# Designing a minibinder against a BetI-type repressor domain

The target was an Actinomycetes protein containing the C-terminal domain of a BetI-type transcriptional repressor. Its site was a largely helical surface, with a hydrophobic middle bordered by charged side chains.

Target sequence: MRFAMQSMLDRVAARLYRRVEELPAMGALPRPRRRQWAADLLSELLPLDDARRGEVIVWLEFTTAARINPVLDDLAQKSAAGTRSLARQLLRGTLRSGLDLNAETERLVALVDGLSINAVLRPELLNADDCVAALHAHLAELESDLDEK

Starting binder, 92 residues: DDDDDDEDDDEYEELLEIVDELFEILMDFLDDDDEDDEEIIELLKEIIEILKKLKKIFEDGDSELAAAIRSQLYFLIAIVKLRYWWAKDDND

Predicted complex (target, then binder):
Amino acid sequence: MRFAMQSMLDRVAARLYRRVEELPAMGALPRPRRRQWAADLLSELLPLDDARRGEVIVWLEFTTAARINPVLDDLAQKSAAGTRSLARQLLRGTLRSGLDLNAETERLVALVDGLSINAVLRPELLNADDCVAALHAHLAELESDLDEK
Amino acid sequence: DDDDDDEDDDEYEELLEIVDELFEILMDFLDDDDEDDEEIIELLKEIIEILKKLKKIFEDGDSELAAAIRSQLYFLIAIVKLRYWWAKDDND
């Protein structure tokens, strides 16, 4: 169980790293364009194909087991902290002013977790396109518009 | 008859503990706040360079411990570099 979780985290971390390494060389991803990149990055955590579906299943099983097994809790806590930190850094660059970064971080994490759980447990009700659409709609509502007059 | 632990495993366990502590420190640092002024941006750049050097050390390791260390470094580089790049872009 711990090995499967660690193996899953390794694959996710490598994909996140690769996407961040692809940021434009000119050092510019202006705020109006950050939402789509953020959604693409977060899609690495969603069960959008067979491989990622398997990863989300491992995550769900491990997180459940960690509730009653302290030996697993350290890795579960680290995974949860990593997800929150990723969400927080994405929101620092996309969130419009006036919103609470801490609260919106938890809302985004809850959305990603909820989409993952429902897409794995009820794929007939929530497919990959539905997950992507929900994520984009959420981020679009939080986006700052720097061209406002 | 003290311990005759496998020296490779001991070294990697110690390094994993260090990387775990680094993870906690960086999560704390990244949680805070708010001013990404030029001093913070330069610090983030230095942190990225250190993390990349550490990742390179474990790039060829085949053990499960080396892979675990490497994956944590992948993740840390990703989030620190994201913060650096967007802060630099905002400040121009």

The binder's third helix lay along the site, facing target L16, Y17, V20, W37, L86 and L90, while its first helix and the following loop met target K78, R88 and R92. Each round made several substitutions in the reference, meaning the best design so far. All structures and binding effects described here were computed, and none was measured in a laboratory.

## Round 1: A78Y, K81N, W85H

Together, A78Y, K81N and W85H were predicted to weaken binding greatly. Binder A78 had nestled against target L16 and V20. Tyrosine also reached target Y17 and L86, but its bulk may have pushed neighbours away, since binder F75 lost target L16. Binder N81 gave up the salt bridge to target E21, and binder H85 only grazed target L23 and P24. The starting design remained the reference.

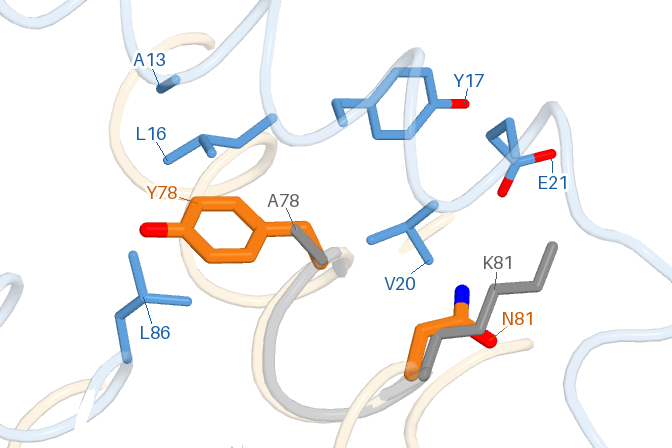
A78Y and K81N near target L16, Y17, V20 and E21, with old side chains in gray, new ones in orange and target residues in blue. Each close-up shows one of several predicted models, with close polar atoms joined by dashes; only those that persist from model to model count as bonds in the text.

## Round 2: A67K, A78F, R83N, W86L

A67K, A78F, R83N and W86L brought a large predicted loss and were discarded. Binder W86 had spread across target R34, W37, L90, G93 and T94, whereas leucine rested only on target L29. Binder F78 reached further, to target L41 and L86, again putting a ring in an alanine's place. New hydrogen bonds, from binder K67 to target S7 and binder N83 to target Q89, apparently could not compensate.

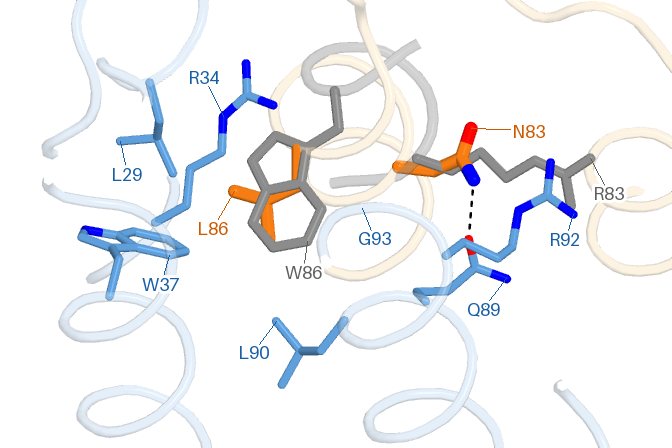
W86L and R83N with target L29, R34, W37, Q89 and R92.

## Round 3: F23M, M27F, Q72W, A78K

The combination of F23M, M27F, Q72W and A78K was expected to hurt badly and was dropped. The variant could not be placed reliably on the target, so its contacts offered no explanation. Binder F23 and M27 had leaned on target K78 and S85. Burying a lysine beside target L16 and V20 was one plausible problem, since charges are costly to remove from water.

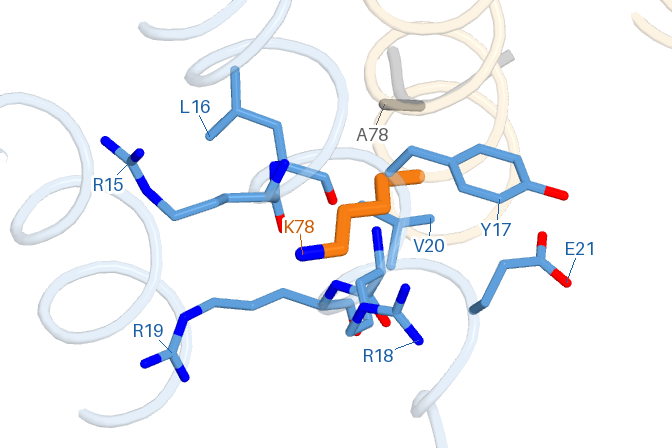
A78K laid onto the reference pose, near target L16, Y17, V20 and E21.

## Round 4: F23W, E64N, A78Q, R83Y

F23W, E64N, A78Q and R83Y were predicted to be very damaging, leaving the reference unchanged. Binder Q78 hydrogen-bonded to the backbone of target Y17, but brought a long polar side chain into hydrophobic surroundings. Binder W23 met target G82 instead of K78, and binder N64 stayed against target F3. Tyrosine at binder position 83 removed a positive charge near target R92, yet any benefit was outweighed.

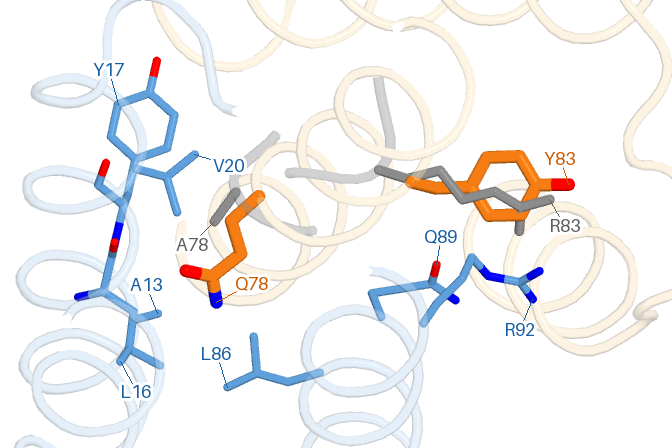
A78Q and R83Y with target L16, Y17, V20, Q89 and R92.

## Round 5: S71I, Y74W, W85N, W86Q

A large loss was predicted for S71I, Y74W, W85N and W86Q, and none was kept. Binder S71 had hydrogen-bonded to target Q6 and D10, which isoleucine's side chain could not do. Binder N85 scarcely reached target L23 and P24, and binder Q86 exchanged broad packing for a hydrogen bond to the backbone of target Q89. With binder W74 keeping the tyrosine's partners, the other substitutions were likelier causes.

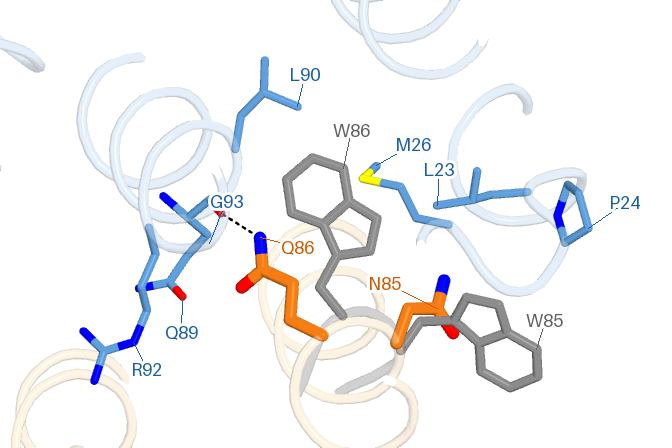
W86Q and W85N with target L23, P24, Q89, L90 and G93.

## Round 6: D33G, D89N, D90E

D33G, D89N and D90E were predicted to weaken binding and were set aside. Binder G33 held target R92 through a backbone hydrogen bond instead of a salt bridge, and binder N89 lost its salt bridge to target R34. Binder E90, though still acidic, no longer paired with target R31 and R34. Weaker attraction to this arginine-rich edge probably contributed.

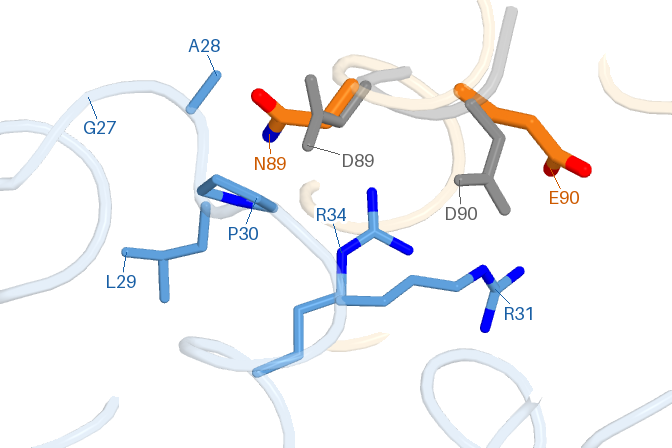
D89N and D90E beside target A28, R31 and R34.

## Round 7: D31Q, D34E, L82F

D31Q, D34E and L82F were expected to hurt considerably, so the reference stood. Binder Q31 lost the salt bridge to target R88, while binder E34 gained a backbone hydrogen bond with target R92. Binder F82 touched target W37, Q89 and L90, just as leucine had. The ring may have fitted poorly, but the contacts did not explain so large a loss.

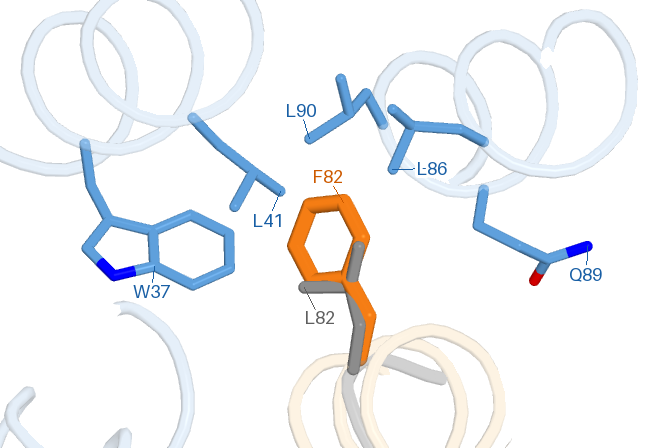
L82F among target W37, L86, Q89 and L90.

## Round 8: Y74H, F75E, I79L, R83K

Y74H, F75E, I79L and R83K produced a large predicted loss and were rejected. Binder F75 had covered target L16 and G82. Glutamate hardly touched the target and put a charge beside nonpolar surface, making it the main suspect. Binder H74 kept its partners, binder L79 added target S85 to L86, and binder K83 remained a positive charge near target R92.

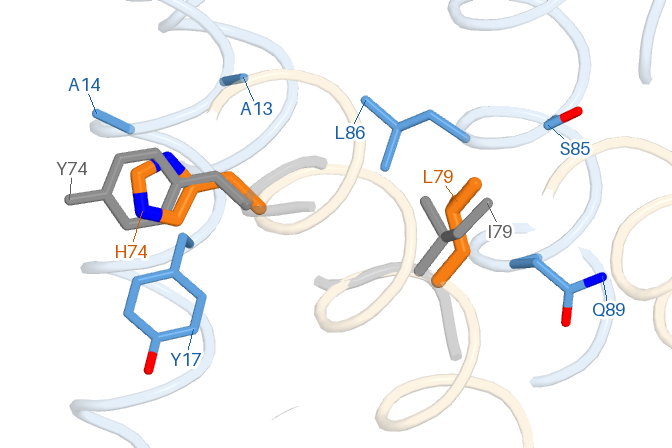
Y74H and I79L with target A13, A14, Y17, S85 and L86.

## Round 9: K55L, A67N, A78V

K55L, A67N and A78V were predicted to be tolerated, with no clear change, and were not adopted. Binder V78 kept target L16 and V20 and added Y17, suggesting room for a small branched side chain. Binder L55 lay against target Y17 as the lysine had, and position 67 stayed at the fringe, near target D10.

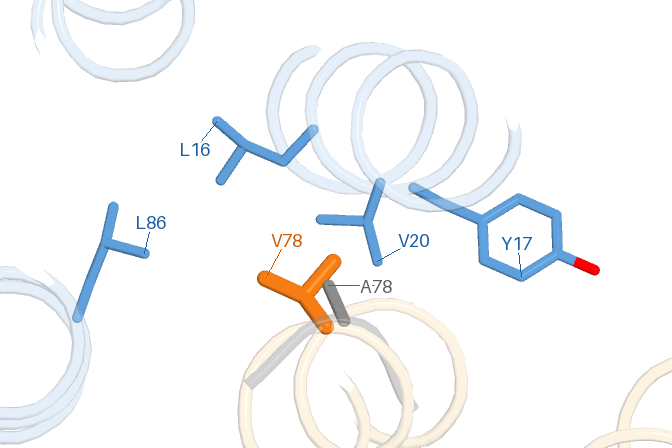
A78V beside target L16, Y17, V20 and L86.

## Round 10: Q72N, Y74M, L82I, W85F

Q72N, Y74M, L82I and W85F were predicted to strengthen binding, and this variant became the reference. Binder N72 hydrogen-bonded to target K78, which glutamine had only brushed. Binder I82 added target V20 to the leucine's partners, perhaps filling the hydrophobic middle more snugly. Binder M74 lay on target A14 and Y17, and binder F85 still covered target L23 and P24. No single substitution could be credited.

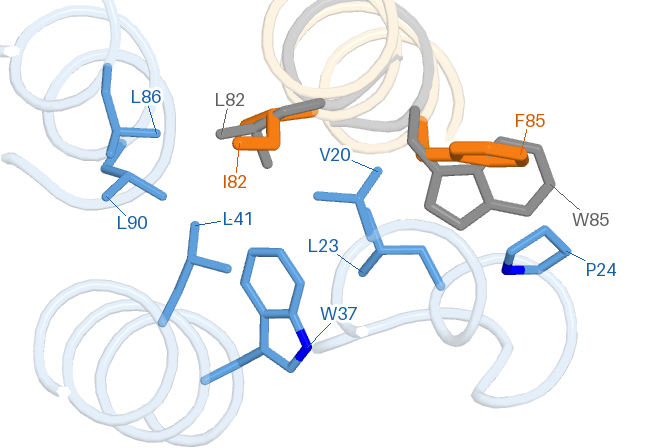
L82I and W85F with target V20, L23, P24, W37 and L90.

## Round 11: L30R, D36R, M74Y, K81Q

L30R, D36R, M74Y and K81Q were predicted to be damaging and were not retained. Binder R30 lost the backbone hydrogen bond to target Q89, and binder R36 lost the salt bridge to target R92. Both added positive charge near an already positive surface. Binder Q81 gave up its pairing with target E21. Binder Y74 regained target A13, but its own effect could not be separated.

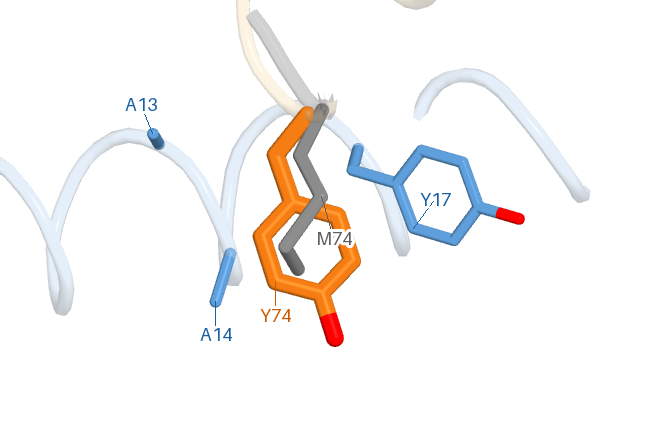
M74Y against target A13, A14 and Y17.

## Round 12: D34P, N72Q, A78T, D90E

D34P, N72Q, A78T and D90E left predicted binding about the same, so the reference was kept. Binder T78 fitted against target L16 and V20, consistent with a preference for compact side chains. Binder P34 preserved the backbone hydrogen bond to target R92, while binder Q72 touched target K78 without hydrogen bonding. This time binder E90 paired with target R31 and R34, so glutamate was not inherently unsuitable there.

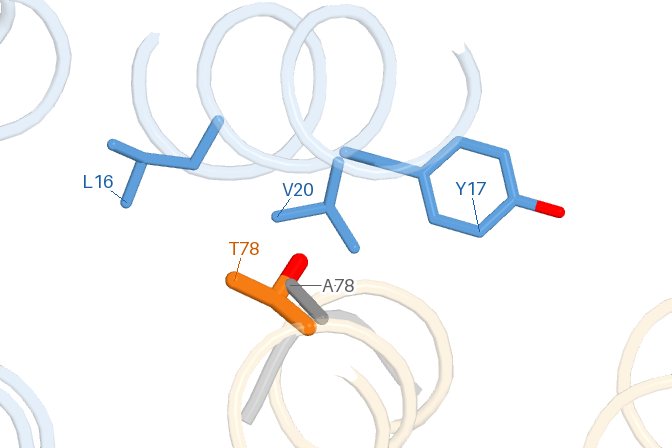
A78T beside target L16, Y17 and V20.

## Round 13: D20Q, F23T, S71L, D90N

A predicted loss followed D20Q, F23T, S71L and D90N, and they were discarded. Binder D20 and F23 had held target K78 by charge and packing, and both replacements largely let go. Binder L71 touched target L9 but, like isoleucine earlier, forfeited the hydrogen bonds to target Q6 and D10. Binder N90 replaced a salt bridge with hydrogen bonds to target R31 and R34, a probably weaker attachment.

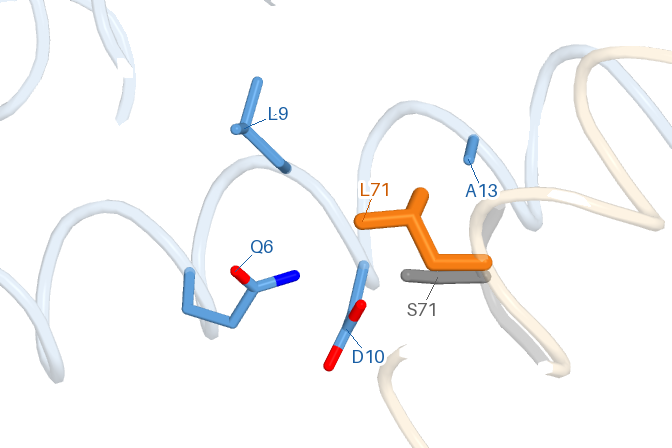
S71L near target Q6, L9, D10 and A13.

## Round 14: A67Q, F75Y, I79T, I82L

A67Q, F75Y, I79T and I82L were expected to hurt and were not carried forward. Binder T79 met target S85 instead of L86, binder L82 lost target V20, and binder W86 slipped off target L90 and T94. This thinner hydrophobic packing may have outweighed the new hydrogen bonds from binder Y75 to the backbone of target G82 and T83, and binder Q67's contact with target D10.

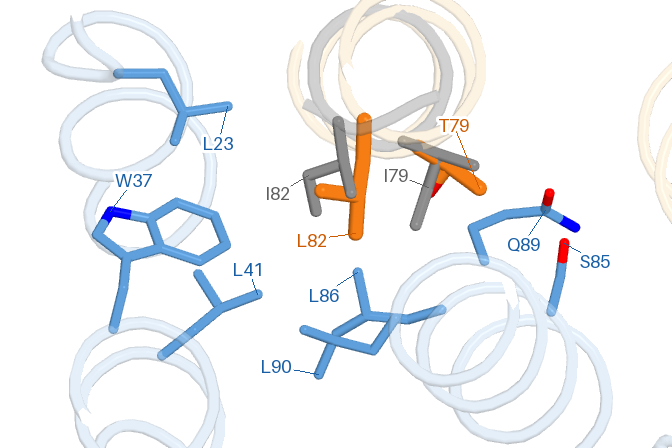
I82L and I79T with target W37, S85, L86, Q89 and L90.

## Round 15: F23L, N72H, I79L

The predicted effect of F23L, N72H and I79L was neutral, and the reference stayed. Binder L23 made only faint contact with target K78, but binder H72 preserved the hydrogen bond to it. Binder L79 covered target S85 and L86, as in round 8, suggesting that the loss there arose from other substitutions.

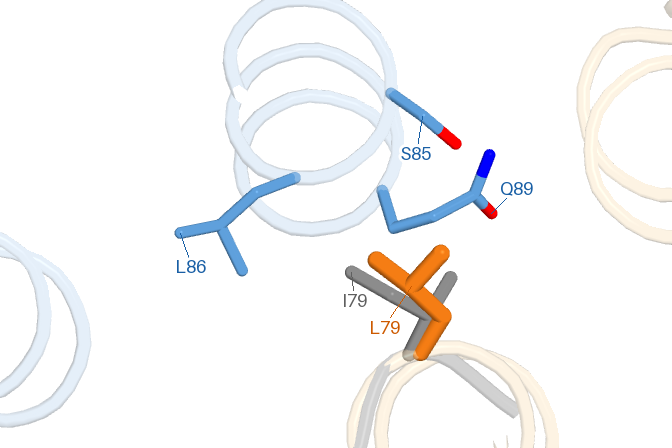
I79L beside target S85, L86 and Q89.

## Round 16: M27V, K55L, E64H

M27V, K55L and E64H were predicted to be advantageous, giving a new reference. Binder H64 settled against target F3, where glutamate had made no steady contact in the previous reference, perhaps because a ring suited that aromatic neighbour. Binder V27 and L55 kept target S85 and Y17, respectively, and binder D89 recovered its salt bridge to target R34. K55L had also appeared in a neutral variant, and the source of the gain remained uncertain.

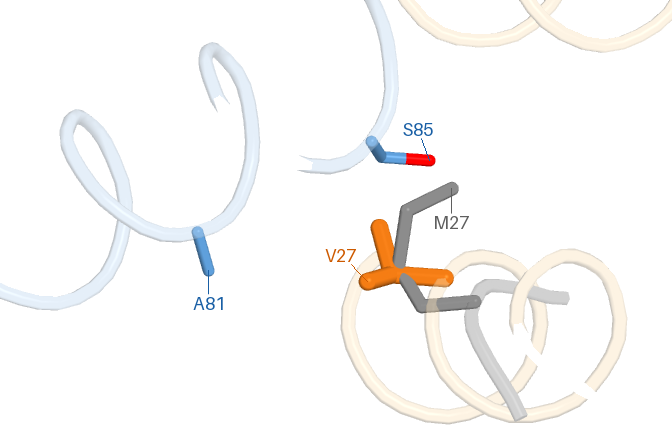
M27V beside target A81 and S85.

## The final design

The best design came from round 16 and carried M27V, K55L, E64H, Q72N, Y74M, L82I and W85F. It was predicted to bind more strongly than the start, with a confidently modelled interface.

Final binder: DDDDDDEDDDEYEELLEIVDELFEILVDFLDDDDEDDEEIIELLKEIIEILKKLLKIFEDGDSHLAAAIRSNLMFLIAIVKIRYFWAKDDND

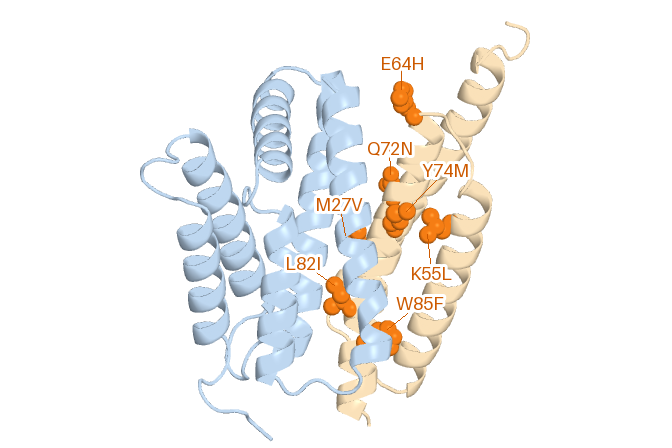
The final complex, with the target in pale blue, the binder in pale orange and side chains that differ from the start as orange spheres.

## What this target wants from a binder

Because substitutions came in groups, these preferences are inferences. The predictions favored a closely fitted hydrophobic face on the binder's third helix: F75 against target L16 and G82, isoleucine or leucine at 79 against target L86, and I82 between target V20, W37 and L90. They also favored an aromatic residue at binder position 85 over target L23 and P24, and W86 against target R34 and W37. Binder position 78 suited alanine, valine or threonine.

Around that core, the predictions favored binder S71 for target Q6 and D10, a hydrogen-bonding side chain at 72 for target K78, and binder K81 for target E21. Acidic residues at binder positions 20, 31 to 36, 89 and 90 complemented the target's basic rim.

The predictions argued against large side chains at binder position 78, a ring at 82, a charge at 75, aliphatic replacements at 71, shrinking W86, and adding positive charge near target R92. Extra contacts alone did not ensure a predicted gain.